Variants of a minibinder against a bacterial PAS domain-containing protein

Target sequence: MDKHEHRAELVSGFLKEQKEIFDLSDQGIYAFLDDDCRVCNSKFAKMLGYDSPEEWFKVNVKGAFPSVFLANKSQQTLVNAYQRAIEKGVGSTIEVTWKKKSGGDVDTTVILVPVAYQGHTFALHFVS

Starting binder sequence: SETERLQAELAILQAEFQRLSDKLIEGARAGLYDDDGIYEFSAEEAKHFLAVKLRIYKIKRALQ

Backbone model:
């Protein structure tokens, strides 16, 4: 099984387990394991100006999710919070400014929590 | 009735979620961000936050 097939199955299974949060939340939601293993809800995609979660996922990040989606000032903060979640299992509240598809910015507060799934740790983000 | 029971549980969970959210957001706003710009909270609190939020939405779905 190649890496991409395994990653797609992993994301699909994670989304199924968290379906109620993704579908019914008033917040933007995205889950991140790595650049190839991520998913968001419609509210997060719309917040950033994308037509759908699928369009958001198809954006080529070239191994650099933070530089593609985040304003410069927020990139290191998100990376550091992600690392703490993966390494220590802690949660974080951070301020994140996102780049919209249109080129503008949106300022948000993010609550980031780690979630174990099938031997992996996803970073689940609640974006307001 | 089952609906009344779920509505009562939802109200309790919504109050708990508001308390958790206030703590996690207002702690950050009170200047408790560390040198990395992070307000960190424990693994136990992170699990609790997720569990409360997941249960709220499962109840909302059941009440539709």
């Amino acid at each position: 099984m190649d890496k991409h097939e395994h990653r797609a199955e992993l994301v699909s299974g994670f989304l199924k387990e968290q379906k109620e949060i993704f579908d019914l939340s008033d917040q933007g939601i995205y889950a991140f394991l790595d650049d190839d293993c991520r998913v968001c809800n419609s509210k997060f995609a719309k917040m950033l100006g994308y037509d759908s979660p699928e369009e958001w996922f198809k954006v080529n990040v070239k191994g650099a999710f933070p530089s593609v989606f985040l304003a410069n000032k927020s990139q290191q903060t998100l990376v550091n919070a992600y690392q703490r979640a993966i390494e220590k299992g802690v949660g974080s509240t951070i301020e994140v400014t996102w780049k919209k598809k249109s080129g503008g910015d949106v300022d948000t507060t993010v609550i980031l929590v780690p979630v174990a799934y099938q031997g992996h740790t996803f970073a689940l983000h609640f974006v307001s | 009735s089952e609906t009344e029971r779920l509505q009562a549980e939802l109200a309790i969970l919504q109050a708990e979620f508001q308390r958790l959210s206030d703590k996690l957001i207002e702690g950050a706003r009170a200047g408790l961000y560390d040198d990395d710009g992070i307000y960190e909270f424990s693994a136990e609190e992170a699990k609790h936050f997720l569990a409360v939020k997941l249960r709220i939405y499962k109840i909302k779905r059941a009440l539709q």

All structures and outcomes here are predicted rather than measured, and real binding may differ.

1. What does K53->A do in the binder's second helix, where the lysine hydrogen-bonds to target Q27 and rests against target F126? Result: The variant is superior by the score and becomes the running best. Alanine keeps the F126 contact and gives up the hydrogen bond. A small nonpolar group may suit this aromatic neighbor better than a long charged one.

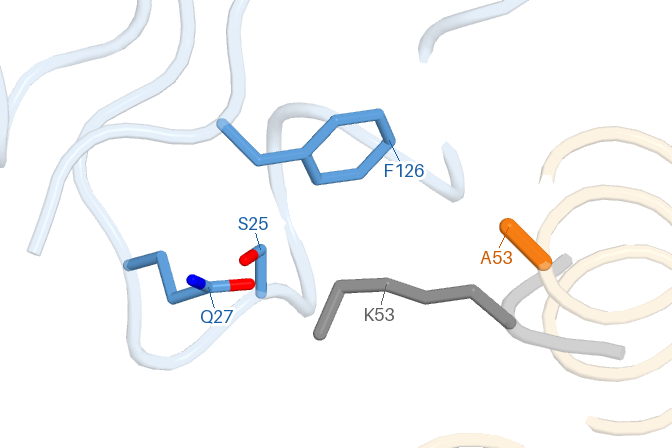
K53->A near target S25, Q27 and F126, with the old side chain gray, the new one orange and target residues blue. These views use one predicted model apiece and draw its polar contacts as dashes; the description keeps to bonds found in a majority of the models.

2. Farther along that helix, binder R61 forms a salt bridge with target E20. How does R61->H fare? Result: The score is about level, so arginine stays. Histidine only grazes target L24, while binder K60 gains a hydrogen bond to that residue's backbone, perhaps offsetting the lost charge pair.

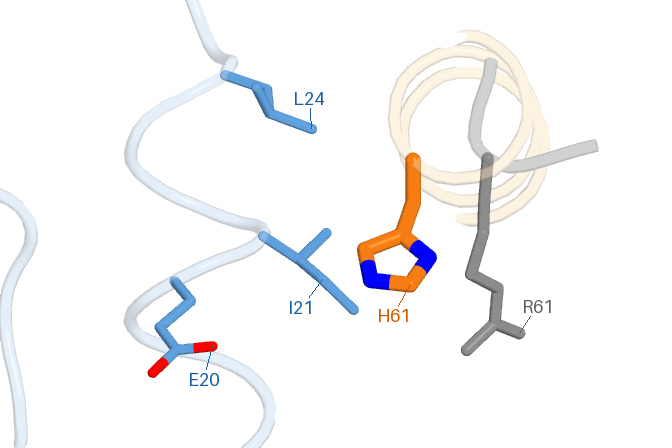
R61->H beside target E20, I21 and L24.

3. Binder L54, also in the second helix, leans on target I21. What follows from L54->F? Result: The calculation has no clear preference, and leucine is kept. The ring reaches target Q18, V115 and L124 as well as I21, but the wider contact brings no evident benefit.

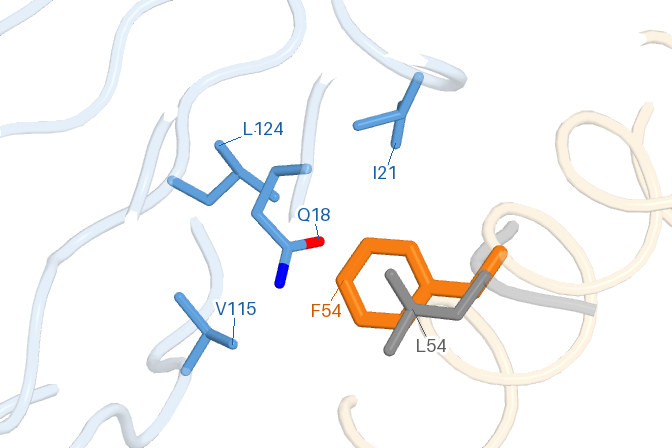
L54->F among target Q18, I21, V115 and L124.

4. Early in the second helix, binder A43 brushes target K88, G89 and V90. What is the effect of A43->G? Result: The change is computed to be neutral and is set aside. Glycine remains in faint contact with G89 and V90, and the methyl group probably contributes little.

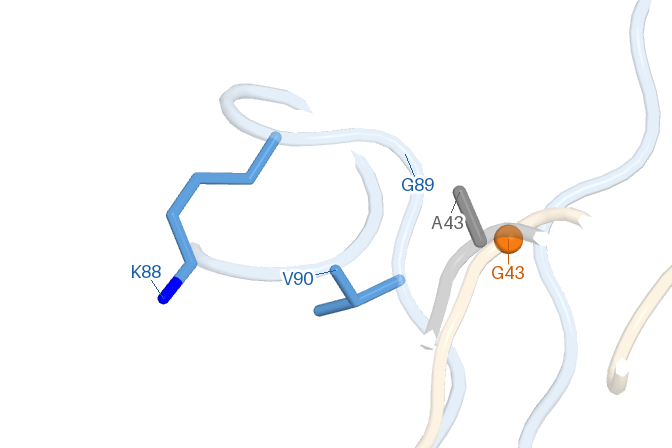
A43->G next to target K88, G89 and V90.

5. The binder's last residue, Q64, just reaches target L24. What happens with Q64->F? Result: The variant scores much like the running best, which stands. Phenylalanine finds no lasting contact, possibly because the chain end is too mobile to hold it against the target.

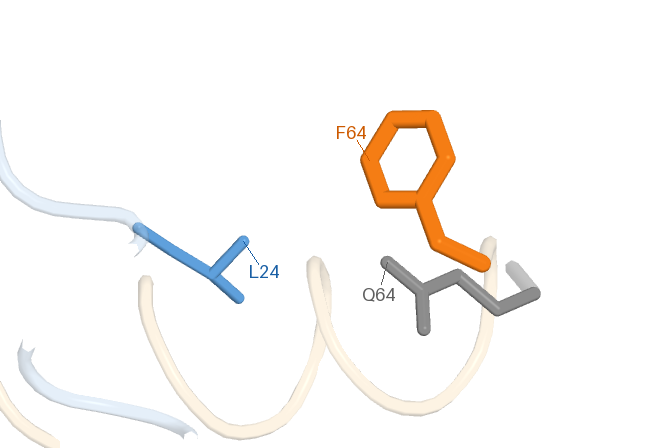
Q64->F with target L24.

6. Binder loop residue Y33 touches and hydrogen-bonds to target E95. On the binder's strand, F41 pairs its backbone with target G91 and also contacts S92, I111 and V113. How does Y33->R/F41->W compare? Result: Predicted binding is about the same, and neither change is kept. Arginine forms a salt bridge with E95 as binder R29 loses its own, which may be an even trade. Tryptophan retains the phenylalanine's contacts and adds a hydrogen bond to target T93.

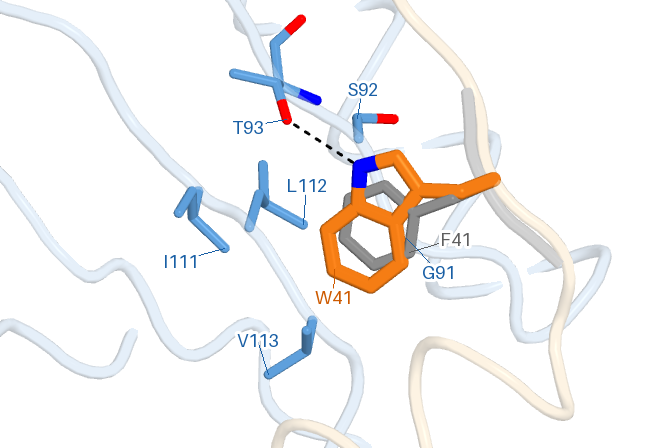
F41->W near target G91, S92, T93, I111 and V113.

7. In the second helix, binder F49 lies against target I111 and F126. What does F49->L do? Result: It is neither favored nor disfavored, so phenylalanine remains. Leucine only skims target I111, V113 and F126, while binder F17 now meets target Q27. The contacts do not clearly explain why the looser fit is tolerated.

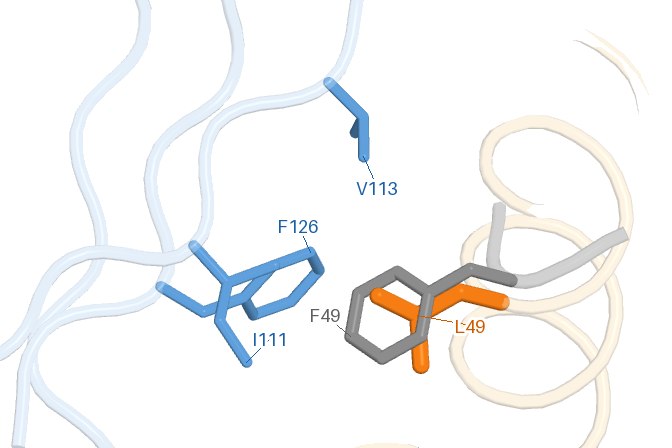
F49->L facing target I111, V113 and F126.

8. Binder strand residue E40 makes salt bridges with target R84 and K88 and touches V90. What comes of E40->P? Result: The score hardly moves, and glutamate stays. Proline has only slight contact with target R84 and G91, and binder D36 loses its hydrogen bond to target T77. The lost bridges may be worth little, as is common for charge pairs exposed to water.

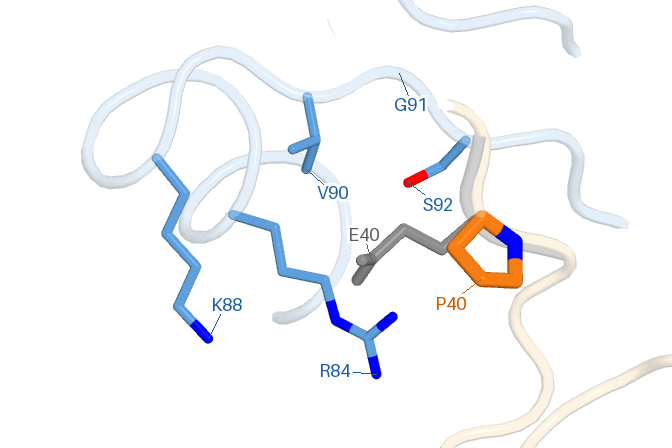
E40->P near target R84, K88, V90 and G91.

9. Binder A28, in the first helix, touches target T93, while binder F49 meets target I111 and F126. How does A28->L/F49->Y fare? Result: This variant is expected to be a stronger binder, and both changes enter the running best. Leucine spans target T93, I94 and E95, and tyrosine keeps the phenylalanine's partners. Binder R29 and Y33 lose their interactions with E95. Broader packing along the target strand is a plausible cause, though this trial alone cannot separate the two changes.

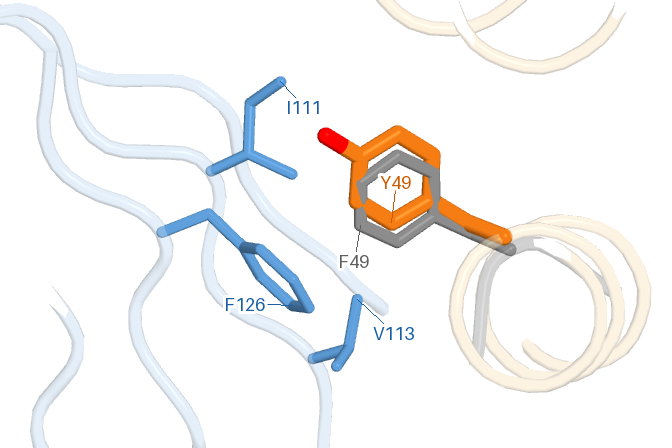
F49->Y beside target I111, V113 and F126.

10. Binder L54 contacts target I21, and binder R61 pairs with target E20. What is the effect of L54->M/R61->T? Result: The calculation finds little difference, and the pair is dropped. Methionine lightly touches target Q18 and L124, as threonine does E20, I21 and L24. Neither original side chain appears essential.

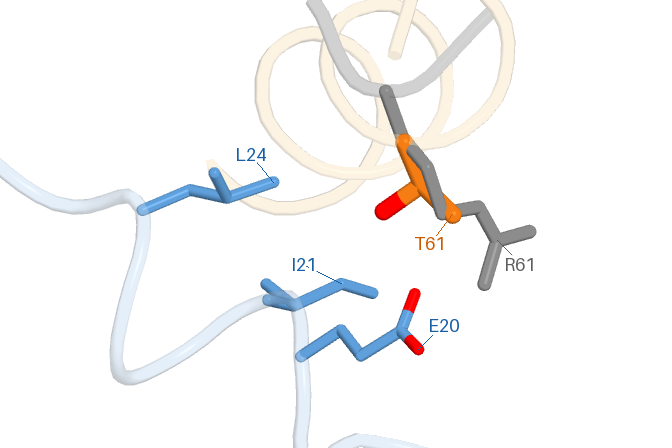
R61->T near target E20, I21 and L24.

11. In the second helix, binder L50 sits against target V115. What happens with L50->H? Result: The change is favored by the calculation and joins the running best. Histidine preserves the V115 contact and adds a hydrogen bond to target Q18. Its ring probably suits a spot where nonpolar surface borders a polar side chain.

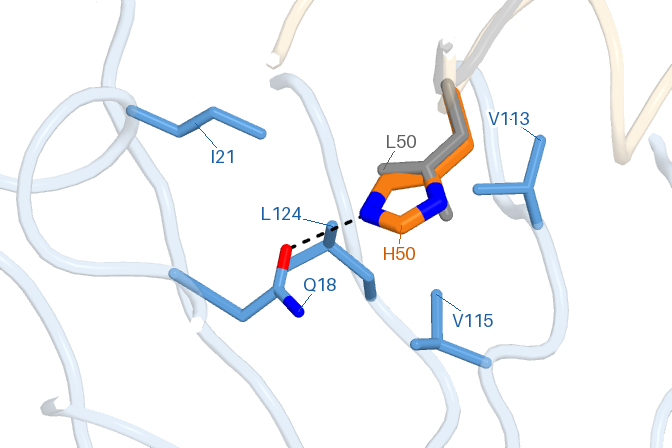
L50->H among target Q18, I21, V113, V115 and L124.

12. What does Q64->I do at the binder's end, where glutamine has only a glancing contact with target L24? Result: Expected binding is essentially unchanged, so glutamine is retained. Like phenylalanine before it, isoleucine settles on no target residue, suggesting that this position lies outside the useful interface.

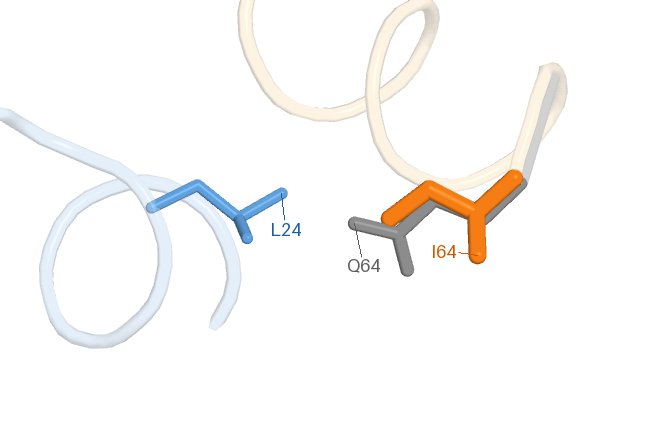
Q64->I with target L24.

13. Binder L28 covers target T93, I94 and E95, and binder F41 contacts target G91, S92, I111 and V113. How does L28->F/F41->D compare? Result: It roughly ties with the running best and is not adopted. F28 keeps the leucine's partners, while D41 holds only G91, backbone hydrogen bond included. New contacts from binder I25 to target I111 and binder Y49 to target V113 may make up for the missing ring.

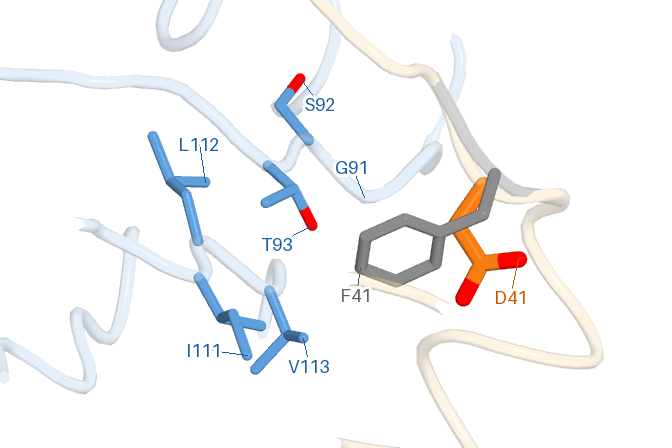
F41->D near target G91, S92, T93, I111 and V113.

14. Binder strand residue Y39 lies against target T93, and their backbones share a hydrogen bond. What follows from Y39->R? Result: The computed effect is negligible, and tyrosine stays. Arginine makes both of the same interactions, so strand pairing probably matters more here than the identity of the side chain.

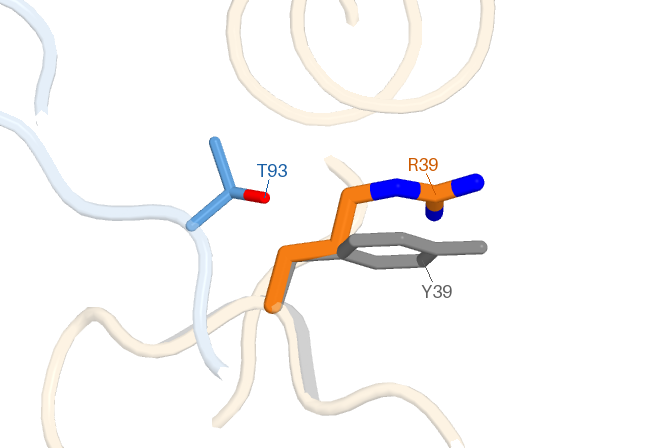
Y39->R alongside target T93.

15. In the binder's loop, D36 has a salt bridge with target R84, a hydrogen bond to N80 and a backbone hydrogen bond to T77. What does D36->R do? Result: The two designs are comparable by the score, and aspartate remains. Arginine keeps the T77 bond and rests on N80, but R84 loses its interactions with binder positions 34, 36 and 38. The contacts leave this tolerance unexplained.

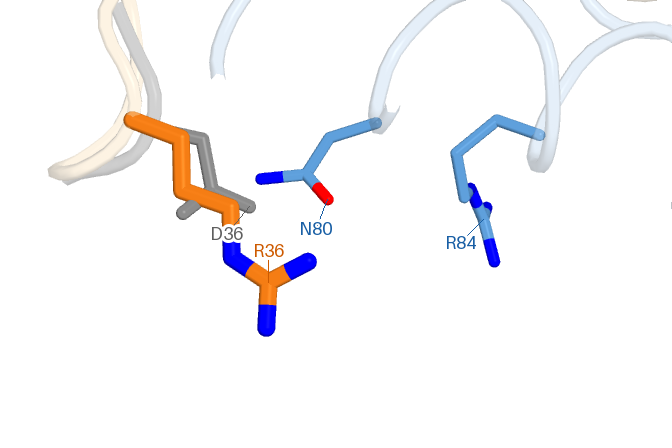
D36->R beside target N80 and R84.

16. Binder Y49 presses against target I111 and F126. What is the effect of the reversal Y49->F? Result: The calculation rates both about equally, so tyrosine is kept. Phenylalanine touches the same two residues. The hydroxyl thus seems dispensable, which points to A28->L as the likelier source of the gain in trial 9.

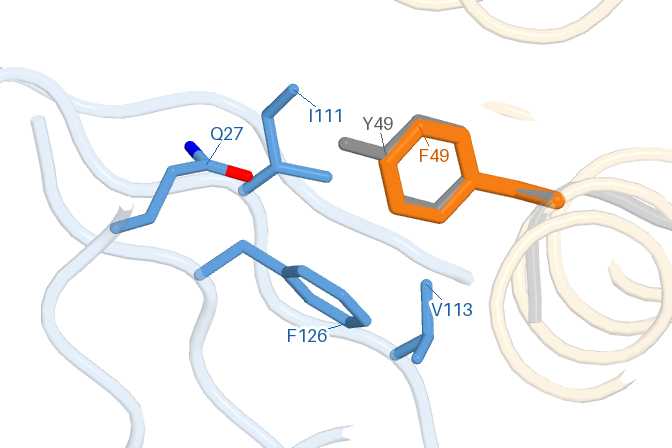
Y49->F near target Q27, I111, V113 and F126.

17. Binder F41 meets target G91, S92, I111 and V113, while Y57, in the binder's second helix, lies across target E20, I21, L24 and S25. How does F41->H/Y57->R fare? Result: The pair is computed to be unfavorable, and the running best stands. Histidine gains hydrogen bonds to target T93 but leaves I111 and V113, and binder L24 loses its backbone bond to T93. Arginine keeps the tyrosine's partners and hydrogen-bonds to S25. Since the D41 variant tolerates similar losses, placing a charge against nonpolar target I21 and L24 may be the cost, though neither change is tested alone.

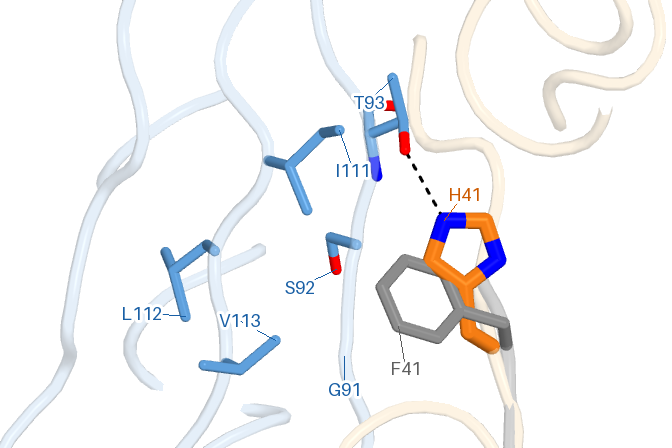
F41->H near target G91, S92, T93, I111 and V113.

The best design overall comes from trial 11 and carries A28->L/F49->Y/L50->H/K53->A. It is far superior to the start by the score, and its interface is predicted with confidence.

Final binder sequence: SETERLQAELAILQAEFQRLSDKLIEGLRAGLYDDDGIYEFSAEEAKHYHAVALRIYKIKRALQ

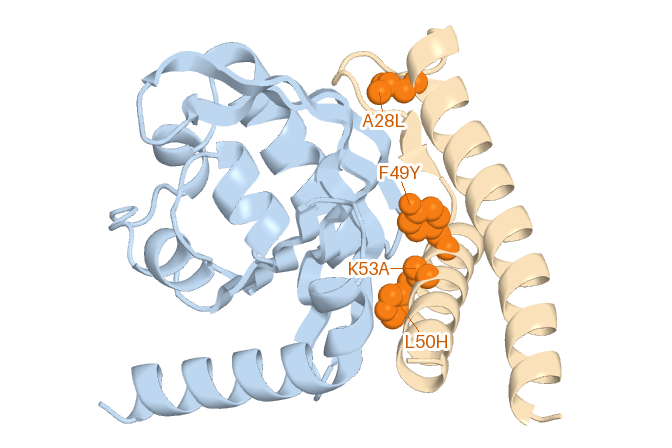
The final complex, with the target pale blue, the binder pale orange and side chains that differ from the start as orange spheres.

Against this target, the predictions favor a binder whose strand pairs with target T93 and G91 through the backbone at positions 39 and 41, with I38 nestled against target A81, R84 and I94. The preferred side chains are a sizable nonpolar one at binder position 28, along target T93 to E95; histidine at 50, reaching both target V115 and Q18; and a small alanine at 53, beside target F126. Either phenylalanine or tyrosine at binder position 49 covers target I111 and F126, and binder Y57 covers target I21 and L24.

The predictions argue against lysine at binder position 53 and against replacing F41 and Y57 together with histidine and arginine. They show no reward for a larger ring at 54 or a hydrophobic residue at 64, and little dependence on the individual salt bridges from binder positions 36, 40 and 61.